Mutations in a nanobody designed against acylphosphatase

The target is an acylphosphatase from the Terrabacteria group.

Target sequence: MRYKVRFEGIVQGVGFRYEVYQIATQLKLTGWVRNEMDGSVLCEVQGTNKKIEYLINHLYQVPRFQIDSVIKEEIPIKNESSFRMAN

Starting nanobody, numbered sequentially rather than by an antibody scheme: QVQLVESGGGLVQTGGSLRLSCAASGRTSGIFIMGWFRQAPGKEREFVSSIILINGRTFYANSVKGRFTISRDNAKNTVYLQMNSLKAEDTAVYYCAAHTPYGPSPRVESGYQYWGQGTQVTVSS

Computed backbone of the complex, before any changes:
């Protein structure tokens, strides 16, 4: 499964993208994460639903992140070999 | 298949206190946020309070901030709403609701997938 995921809240300037990158890489998920001009973080993530849920649950447990909403939309899969931070 | 059961409603005088409870049962592993909404006669249902179960972060409507406290007991799949300094405008049916980790803000009714039957709170002078 591949999802487009938008995180809203206090999610910029707090190491959020780097944490997504590290955990996604450890789980062998593919996709990317970037900051948006409106203060949200946008992510495309591909892998098993179990691993994606683990990532989301982990991010909620990082005290410096204040996640107010998580909007998830299923999108077509892509052939990628890694997870990256996109600007 | 999640069932939510509220308890603790009743009649109380202005300035009094009540504690509402909401127990979740069934397939609760998908429940991430629990909260309270209320509906007074002839009015639309409005947000009261919610809590993110995994980290304990709380949200309150401005009208109840400082008077109401939401808390959780994750071992019992239960949330509580401690209501202090009650006013006549707090009279309503109070609904427990549950939300997955995805969707709009924990303040927004449309994100809540599961609902209890409601419990009446009546505040008299």
């Amino acid at each position: 499964m591949r999802y487009k995921v938008r995180f809203e809240g206090i999610v910029q300037g707090v190491g959020f993208r780097y944490e997504v990158y590290q955990i996604a890489t450890q789980l062998k998920l593919t996709g990317w994460v970037r900051n948006e001009m409106d203060g949200s973080v946008l992510c495309e993530v591909q892998g098993t639903n179990k691993k994606i849920e683990y990532l989301i649950n982990h991010l909620y447990q990082v005290p410096r992140f204040q996640i107010d909403s998580v909007i998830k939309e299923e999108i077509p899969i892509k052939n990628e070999s890694s997870f990256r931070m996109a600007n | 298949q999640v069932q939510l059961v509220e308890s603790g409603g009743g009649l109380v005088q202005t300035g009094g206190s009540l504690r509402l409870s909401c127990a979740a049962s069934g397939r609760t592993s998908g429940i991430f946020i629990m909260g309270w909404f209320r509906q007074a006669p002839g009015k639309e249902r409005e947000f009261v309070s919610s809590i993110i179960l995994i980290n304990g972060r709380t949200f309150y409507a401005n009208s109840v901030k400082g008077r109401f406290t939401i808390s959780r007991d994750n071992a019992k799949n239960t949330v509580y709403l401690q209501m202090n300094s009650l006013k006549a405008e707090d009279t309503a049916v109070y609904y427990c609701a549950a939300h997955t980790p995805y969707g709009p803000s924990p303040r927004v009714e449309s994100g809540y997938q599961y609902w209890g039957q409601g419990t009446q709170v009546t505040v008299s002078s």

All structures and outcomes described here are computed predictions, and none has been measured in an experiment.

Step 1. F32Q/Y102F alters two aromatic residues of the nanobody. Phe32, in CDR1, rests against Tyr60 on a target helix, while Tyr102, in CDR3, lies across the target's Ile56, Val70 and Lys72, where that helix meets a strand. The pair is predicted to destabilize the complex, and the starting design remains the baseline. The variant cannot be placed on the target with confidence. Glutamine gives up a ring that suits the target's tyrosine, and phenylalanine lacks the hydroxyl at position 102, but either loss could be responsible.

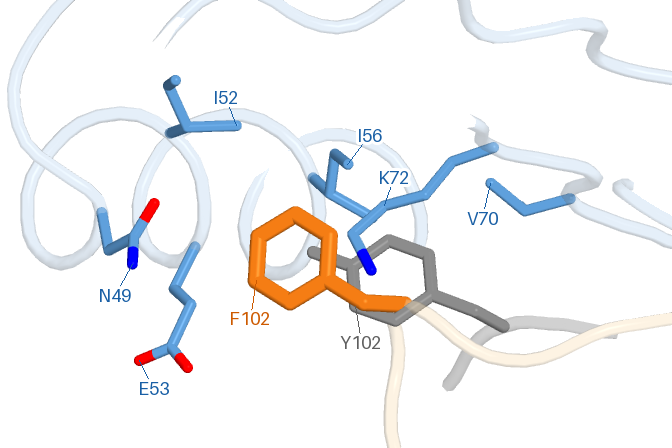
Y102F, with the old side chain in gray, the new one in orange and target residues, including Ile56, Val70 and Lys72, in blue. These views use one predicted model apiece and draw its polar contacts as dashes; the text follows the consensus of the predictions, so the two can differ.

Step 2. F32L/G103R replaces the same CDR1 ring, which contacts target Tyr60, together with CDR3 Gly103, whose backbone is hydrogen-bonded to that of target Val70. Destabilization is predicted, so neither mutation is kept. No reliable binding geometry emerges. Leucine preserves the nonpolar character of position 32, whereas arginine adds considerable bulk where the two backbones meet. Crowding there is plausible, although the mutations are not separated.

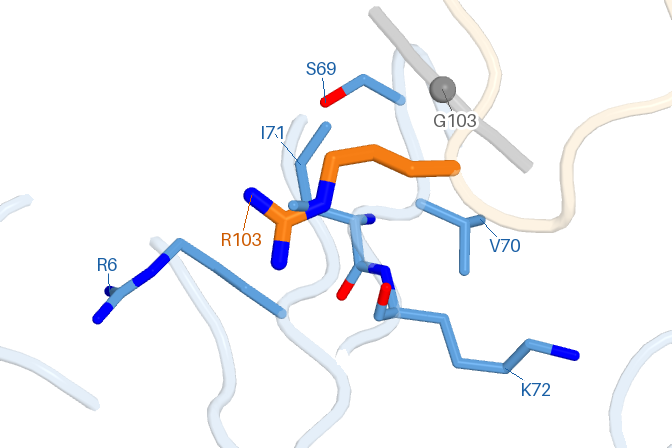
G103R, with the variant laid onto the earlier pose, beside target Arg6, Ser69, Val70, Ile71 and Lys72.

Step 3. N55G removes a CDR2 side chain that hydrogen-bonds to the backbone of target Tyr60. The mutation is predicted to stabilize the complex and enters the baseline. Gly55 only grazes target Gln61, but the nanobody shifts its position. Its Phe32 gains contact with target Asn57, and its Ile54 exchanges packing against Gln61 for a backbone hydrogen bond to that residue. Nanobody Arg57 gives up its hydrogen bond to the target's Ile67 backbone and its salt bridge with Asp68, and bonds to the Tyr60 backbone instead. Glycine probably lets CDR2 settle differently at the end of the helix, with arginine taking over the partner that asparagine leaves free.

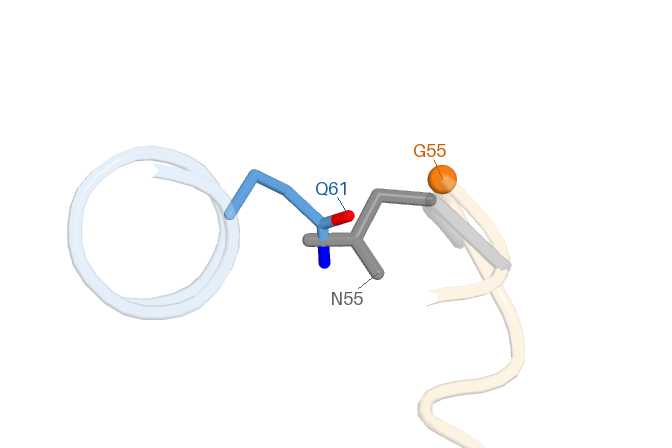
N55G, with the old binder laid onto the new pose, next to target Gln61.

Step 4. G56L adds a branched side chain to the neighboring CDR2 glycine, which makes only slight contact with target Gln61. The complex is predicted to be strongly destabilized, and Gly56 stays. The variant has no dependable pose, and so faint an original contact does not explain the result. Glycine can adopt backbone angles unfavorable to other residues, so the turn in CDR2 may rely on it.

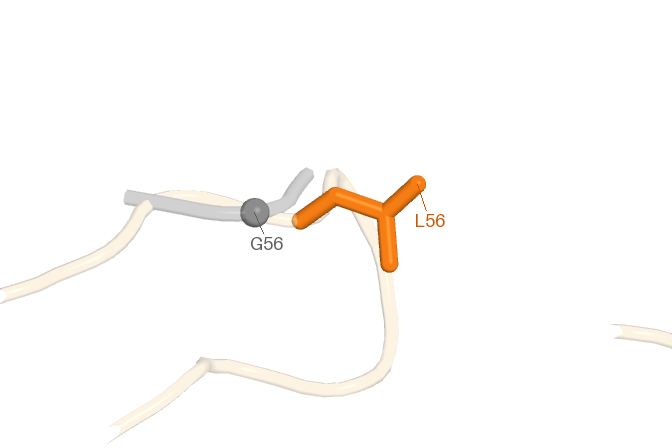
G56L, with no target residue close enough to be drawn.

Step 5. R57L changes the CDR2 arginine that now hydrogen-bonds to the backbone of target Tyr60, Val62 and Phe65 and lies against Gln61 and Pro63. A large destabilization is predicted, leaving the baseline as it is. The placement of the nanobody becomes uncertain. Backbone carbonyls at the end of a helix and in the following loop are natural partners for a positively charged guanidinium group. Leucine offers nonpolar surface but no side-chain donor, which likely accounts for the loss.

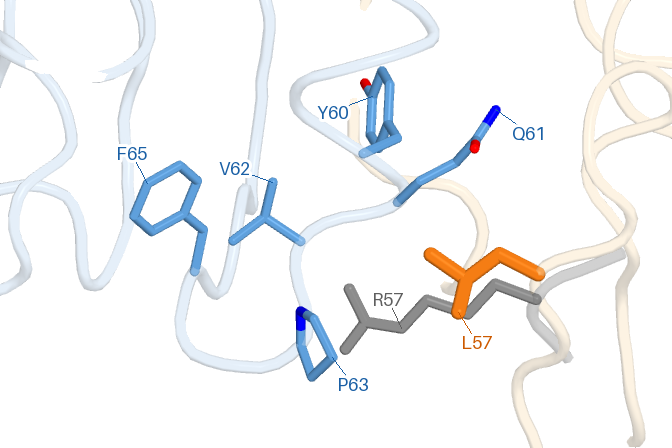
R57L amid target Tyr60, Gln61, Val62, Pro63 and Phe65.

Step 6. R57V/P106I combines another replacement of that backbone-binding arginine with a change at CDR3 Pro106, whose ring sits against target Tyr60. Together they are predicted to destabilize the complex severely, and both are discarded. No convincing arrangement of the two chains is found. Valine, like leucine, cannot supply the arginine's hydrogen bonds, which may be explanation enough. The effect of isoleucine at position 106 remains unknown.

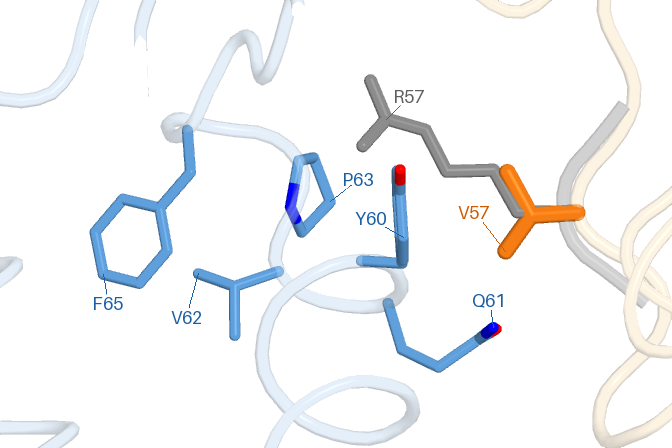
R57V, with the variant laid onto the earlier pose, near target residues Tyr60 to Pro63 and Phe65.

Step 7. G103T places a small, branched side chain on the CDR3 residue that pairs with the backbone of target Val70. The prediction is a sharp loss of stability, so the baseline keeps glycine. The variant lacks a trustworthy pose. Threonine retains the backbone groups needed for the hydrogen bond, which suggests that the difficulty is room or loop shape: even a modest side chain may stop CDR3 from lying close to the strand.

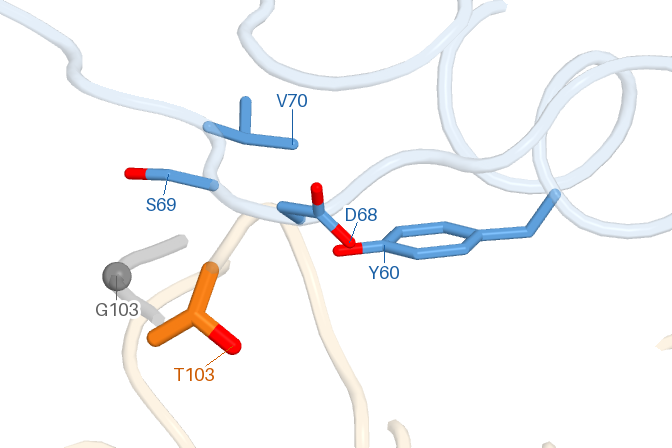
G103T, with the variant laid onto the earlier pose, alongside target Tyr60, Asp68, Ser69 and Val70.

Step 8. R57S puts a short polar residue in place of the nanobody arginine that reaches the target backbone at Tyr60, Val62 and Phe65. This is predicted to destabilize the complex greatly and is not adopted. Again the binding geometry is unresolved. Serine can donate a hydrogen bond but is uncharged and much shorter. Taken with leucine and valine, it suggests that the site needs the reach and multiple donors of arginine, beyond polarity alone.

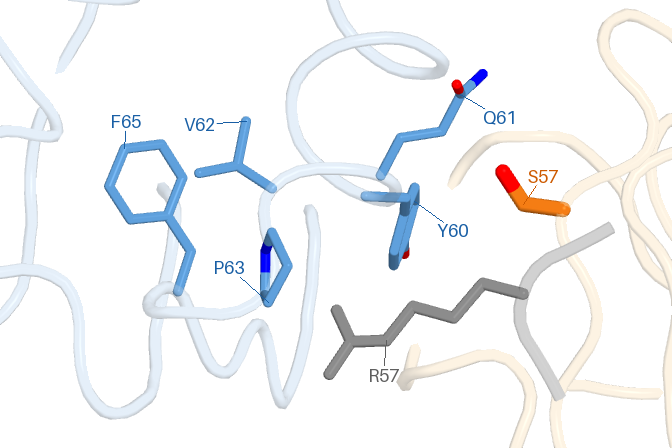
R57S with target Tyr60, Gln61, Val62, Pro63 and Phe65.

Step 9. P101L changes a CDR3 proline that, in the current pose, only brushes target Glu53, Ile56, Tyr60 and Val70. Leucine is predicted to stabilize the complex and is carried forward. It packs against Glu53, Ile56, Asn57 and Tyr60 along one face of the target helix, while nanobody Phe32 loses its contact with Asn57. The longer nonpolar side chain appears to fill space that the compact proline ring leaves open.

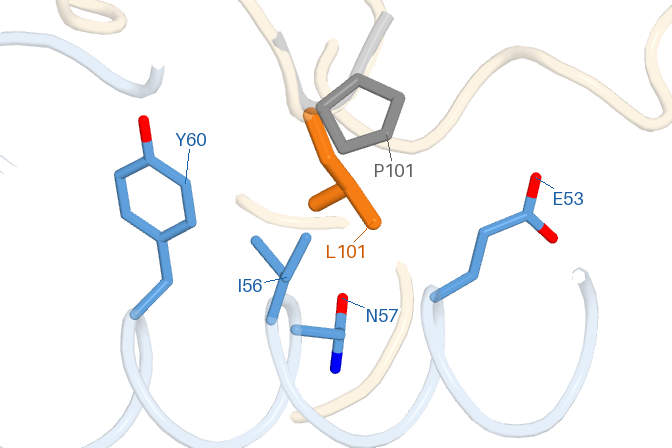
P101L facing target Glu53, Ile56, Asn57 and Tyr60.

Step 10. P104S replaces another CDR3 proline, this one in light contact with Asp68 and Ser69 of the target strand. Marked destabilization is predicted, and the mutation is dropped. The variant cannot be positioned reliably, a result the sparse contacts of proline do not explain. Serine may favor a different local conformation right beside the backbone pairing at Gly103.

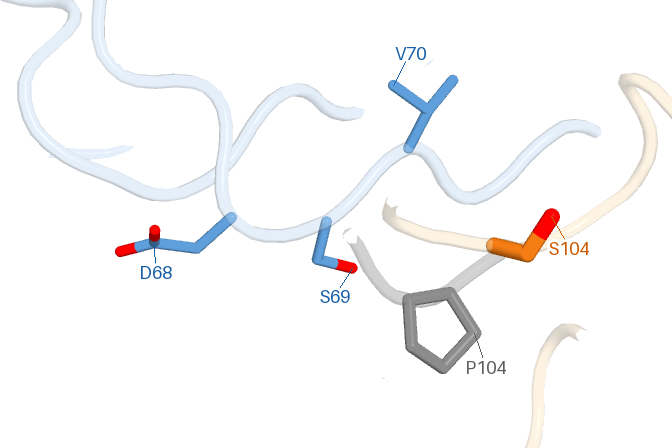
P104S beside target Asp68, Ser69 and Val70.

Step 11. Y102E/G103L alters adjacent CDR3 residues: the tyrosine covering target Ile56, Val70 and Lys72, and the glycine bonded to the Val70 backbone. The double mutation is predicted to destabilize the complex heavily, and the baseline is unchanged. No well-defined pose results. Glutamate could in principle pair with Lys72, but it would put a charge against nonpolar side chains. Leucine adds bulk where threonine is already disfavored, so either mutation could suffice.

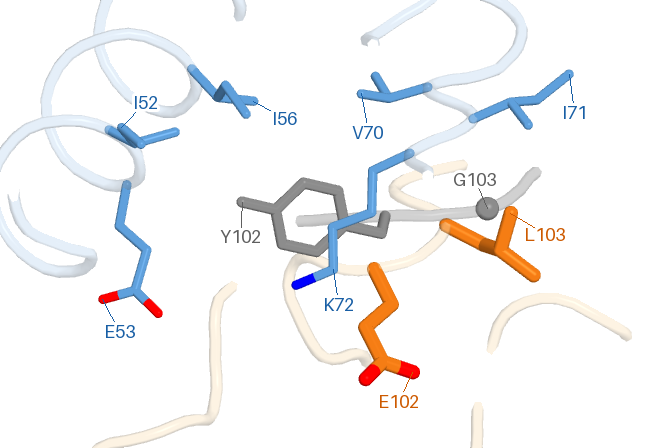
Y102E/G103L, with the variant laid onto the earlier pose, near target residues including Ile56, Val70 and Lys72.

Step 12. G56Y/G103D substitutes both the CDR2 glycine at the fringe of target Gln61 and the CDR3 glycine paired with target Val70. Predicted stability falls steeply, and both glycines are retained. The model gives no assured placement. The outcome agrees with the single mutations at these positions and may again reflect distorted loops, although the shares of tyrosine and aspartate cannot be told apart.

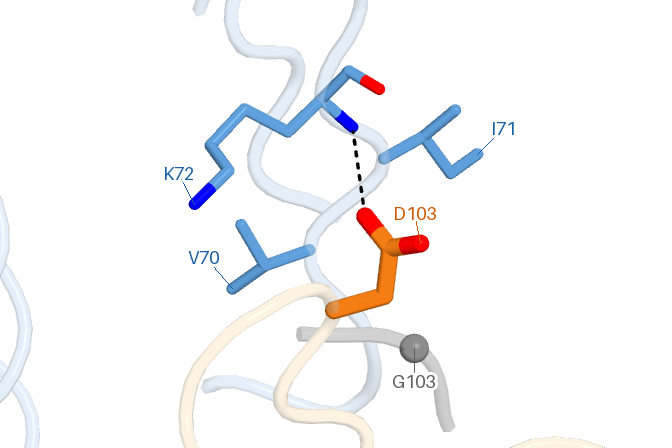
G103D next to target Val70, Ile71 and Lys72.

Step 13. I54R/H99R introduces arginine in CDR2 and CDR3. Nanobody Ile54 uses its backbone to hydrogen-bond to target Asn57 and Gln61, while His99 has no persistent target contact. The pair is predicted to stabilize the complex substantially and becomes part of the baseline. Arg54 keeps those backbone bonds and also packs against the target's Tyr54, whereas Arg99 just reaches target Tyr60. Nanobody Leu101 gains a backbone hydrogen bond to Tyr60, and the bond from Arg57 to the target's Phe65 backbone, seen earlier, is picked up again. Arginine's long chain and flat, charged tip suit aromatic neighbors, which may help here, but neither mutation can be credited alone.

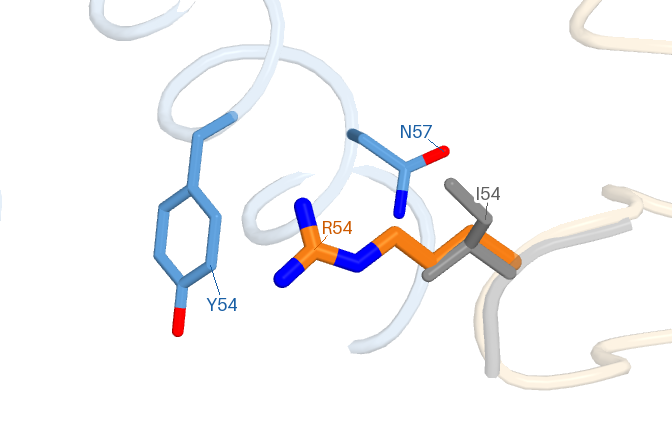
I54R with the target's Tyr54 and Asn57.

Step 14. S105K lengthens a CDR3 residue that lies against target Asp68 and shares a backbone-to-backbone hydrogen bond with it. The mutation is predicted to destabilize the complex considerably, so serine remains. Lys105 preserves both contacts and adds a salt bridge with Asp68, but nanobody Arg57 loses its hydrogen bond to the target's Phe65 backbone. An exposed salt bridge often contributes little, since both charges must shed water to form it. Here it may also disturb the arginine, though the contacts do not fully account for so large an effect.

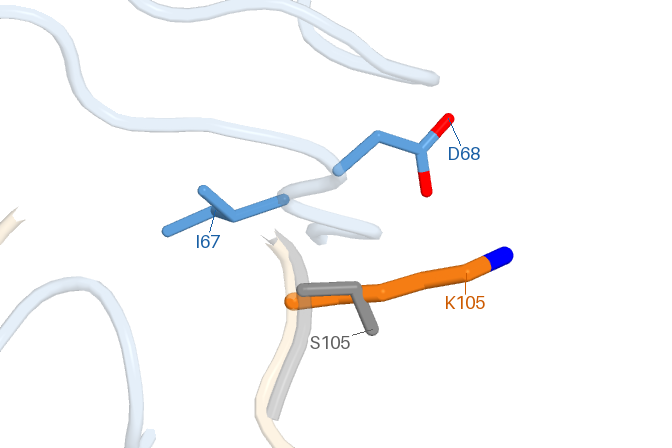
S105K beside target Ile67 and Asp68.

Step 15. I52L/P104G changes CDR2 Ile52, which packs against target Tyr60, and CDR3 Pro104, which skims Tyr60, Asp68 and Ser69. Stabilization is predicted, and both mutations join the baseline. Leu52 now contacts target Asn57 and Gln61 as well as Tyr60, while Gly104 remains as peripheral as the proline. Nanobody Ile33 gains packing against Tyr60, Arg99 hydrogen-bonds to it, and Arg57 bonds to the target's Pro63 backbone. The backbones of Arg54 and Arg57 lose their bonds to target Gln61. Leucine's different branching may fit the helix better, and glycine may permit a loop shape that serine does not, but their contributions are not isolated.

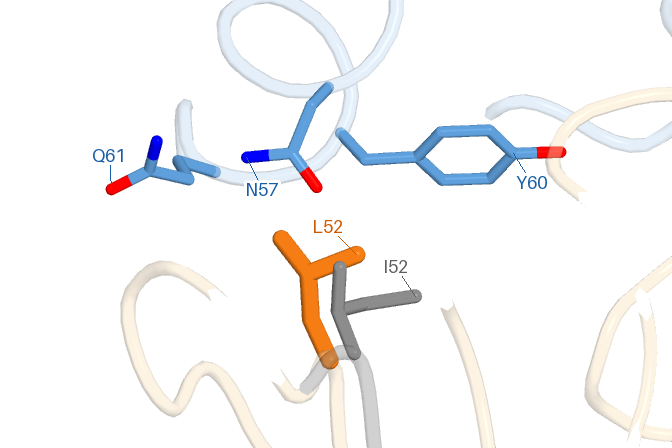
I52L against target Asn57, Tyr60 and Gln61.

Step 16. R107L replaces a CDR3 arginine in marginal contact with target Gln66. Predicted stability is essentially unchanged, and the baseline keeps arginine. Leu107 makes no lasting contact with the target. The position probably lies too far toward the rim for this exchange of charge for nonpolar surface to matter.

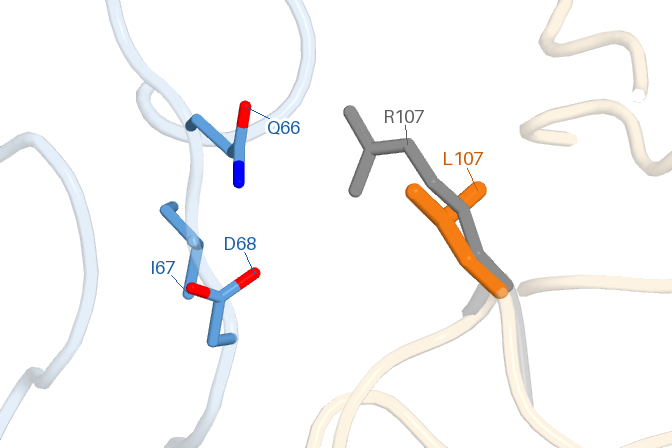
R107L near target Gln66, Ile67 and Asp68.

The best design is the baseline reached in step 15, carrying I52L/I54R/N55G/H99R/P101L/P104G. Its interface is modelled with confidence, and its complex is predicted to be far more stable than the starting one.

Final nanobody: QVQLVESGGGLVQTGGSLRLSCAASGRTSGIFIMGWFRQAPGKEREFVSSILLRGGRTFYANSVKGRFTISRDNAKNTVYLQMNSLKAEDTAVYYCAARTLYGGSPRVESGYQYWGQGTQVTVSS

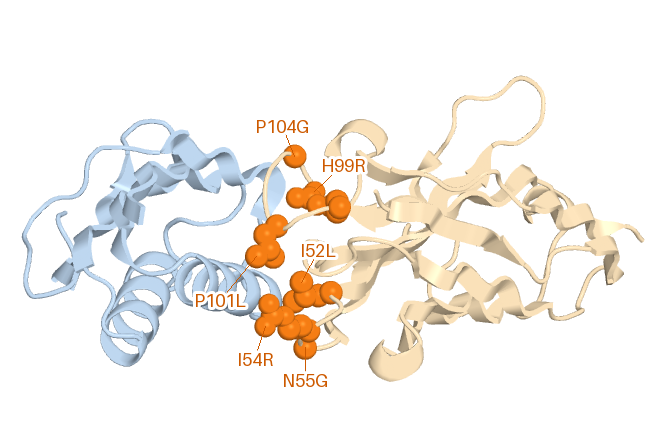
The final complex, with the target in pale blue, the nanobody in pale orange and side chains that differ from the start as orange spheres.

The predictions favor a binder that closely covers the target helix around Tyr60 and holds the adjoining loop and strand through their backbones. Nanobody Ile33, Leu52, Leu101 and Pro106 surround Tyr60 with nonpolar surface, and Arg99 hydrogen-bonds to it. Leucine at 101 has the most direct support, while Leu52, Arg54 and Arg99 are favored only as members of paired mutations. Phe32 ends up against target Glu53, and Tyr102 covers Ile56, Val70 and Lys72. Both rings are best retained, although neither is varied alone.

Binder position 57 calls for arginine, which reaches the target backbone at Tyr60, Val62, Pro63 and Phe65, and glycines are favored just before it at 55 and 56. Along the strand, the preference is for small residues, with Gly103 and Ser105 pairing with the backbones of target Val70 and Asp68, and proline or glycine between them. The predictions argue against shorter, uncharged replacements for Arg57, side chains at 56 or 103, serine at 104, and lysine at 105, even though that lysine forms a salt bridge.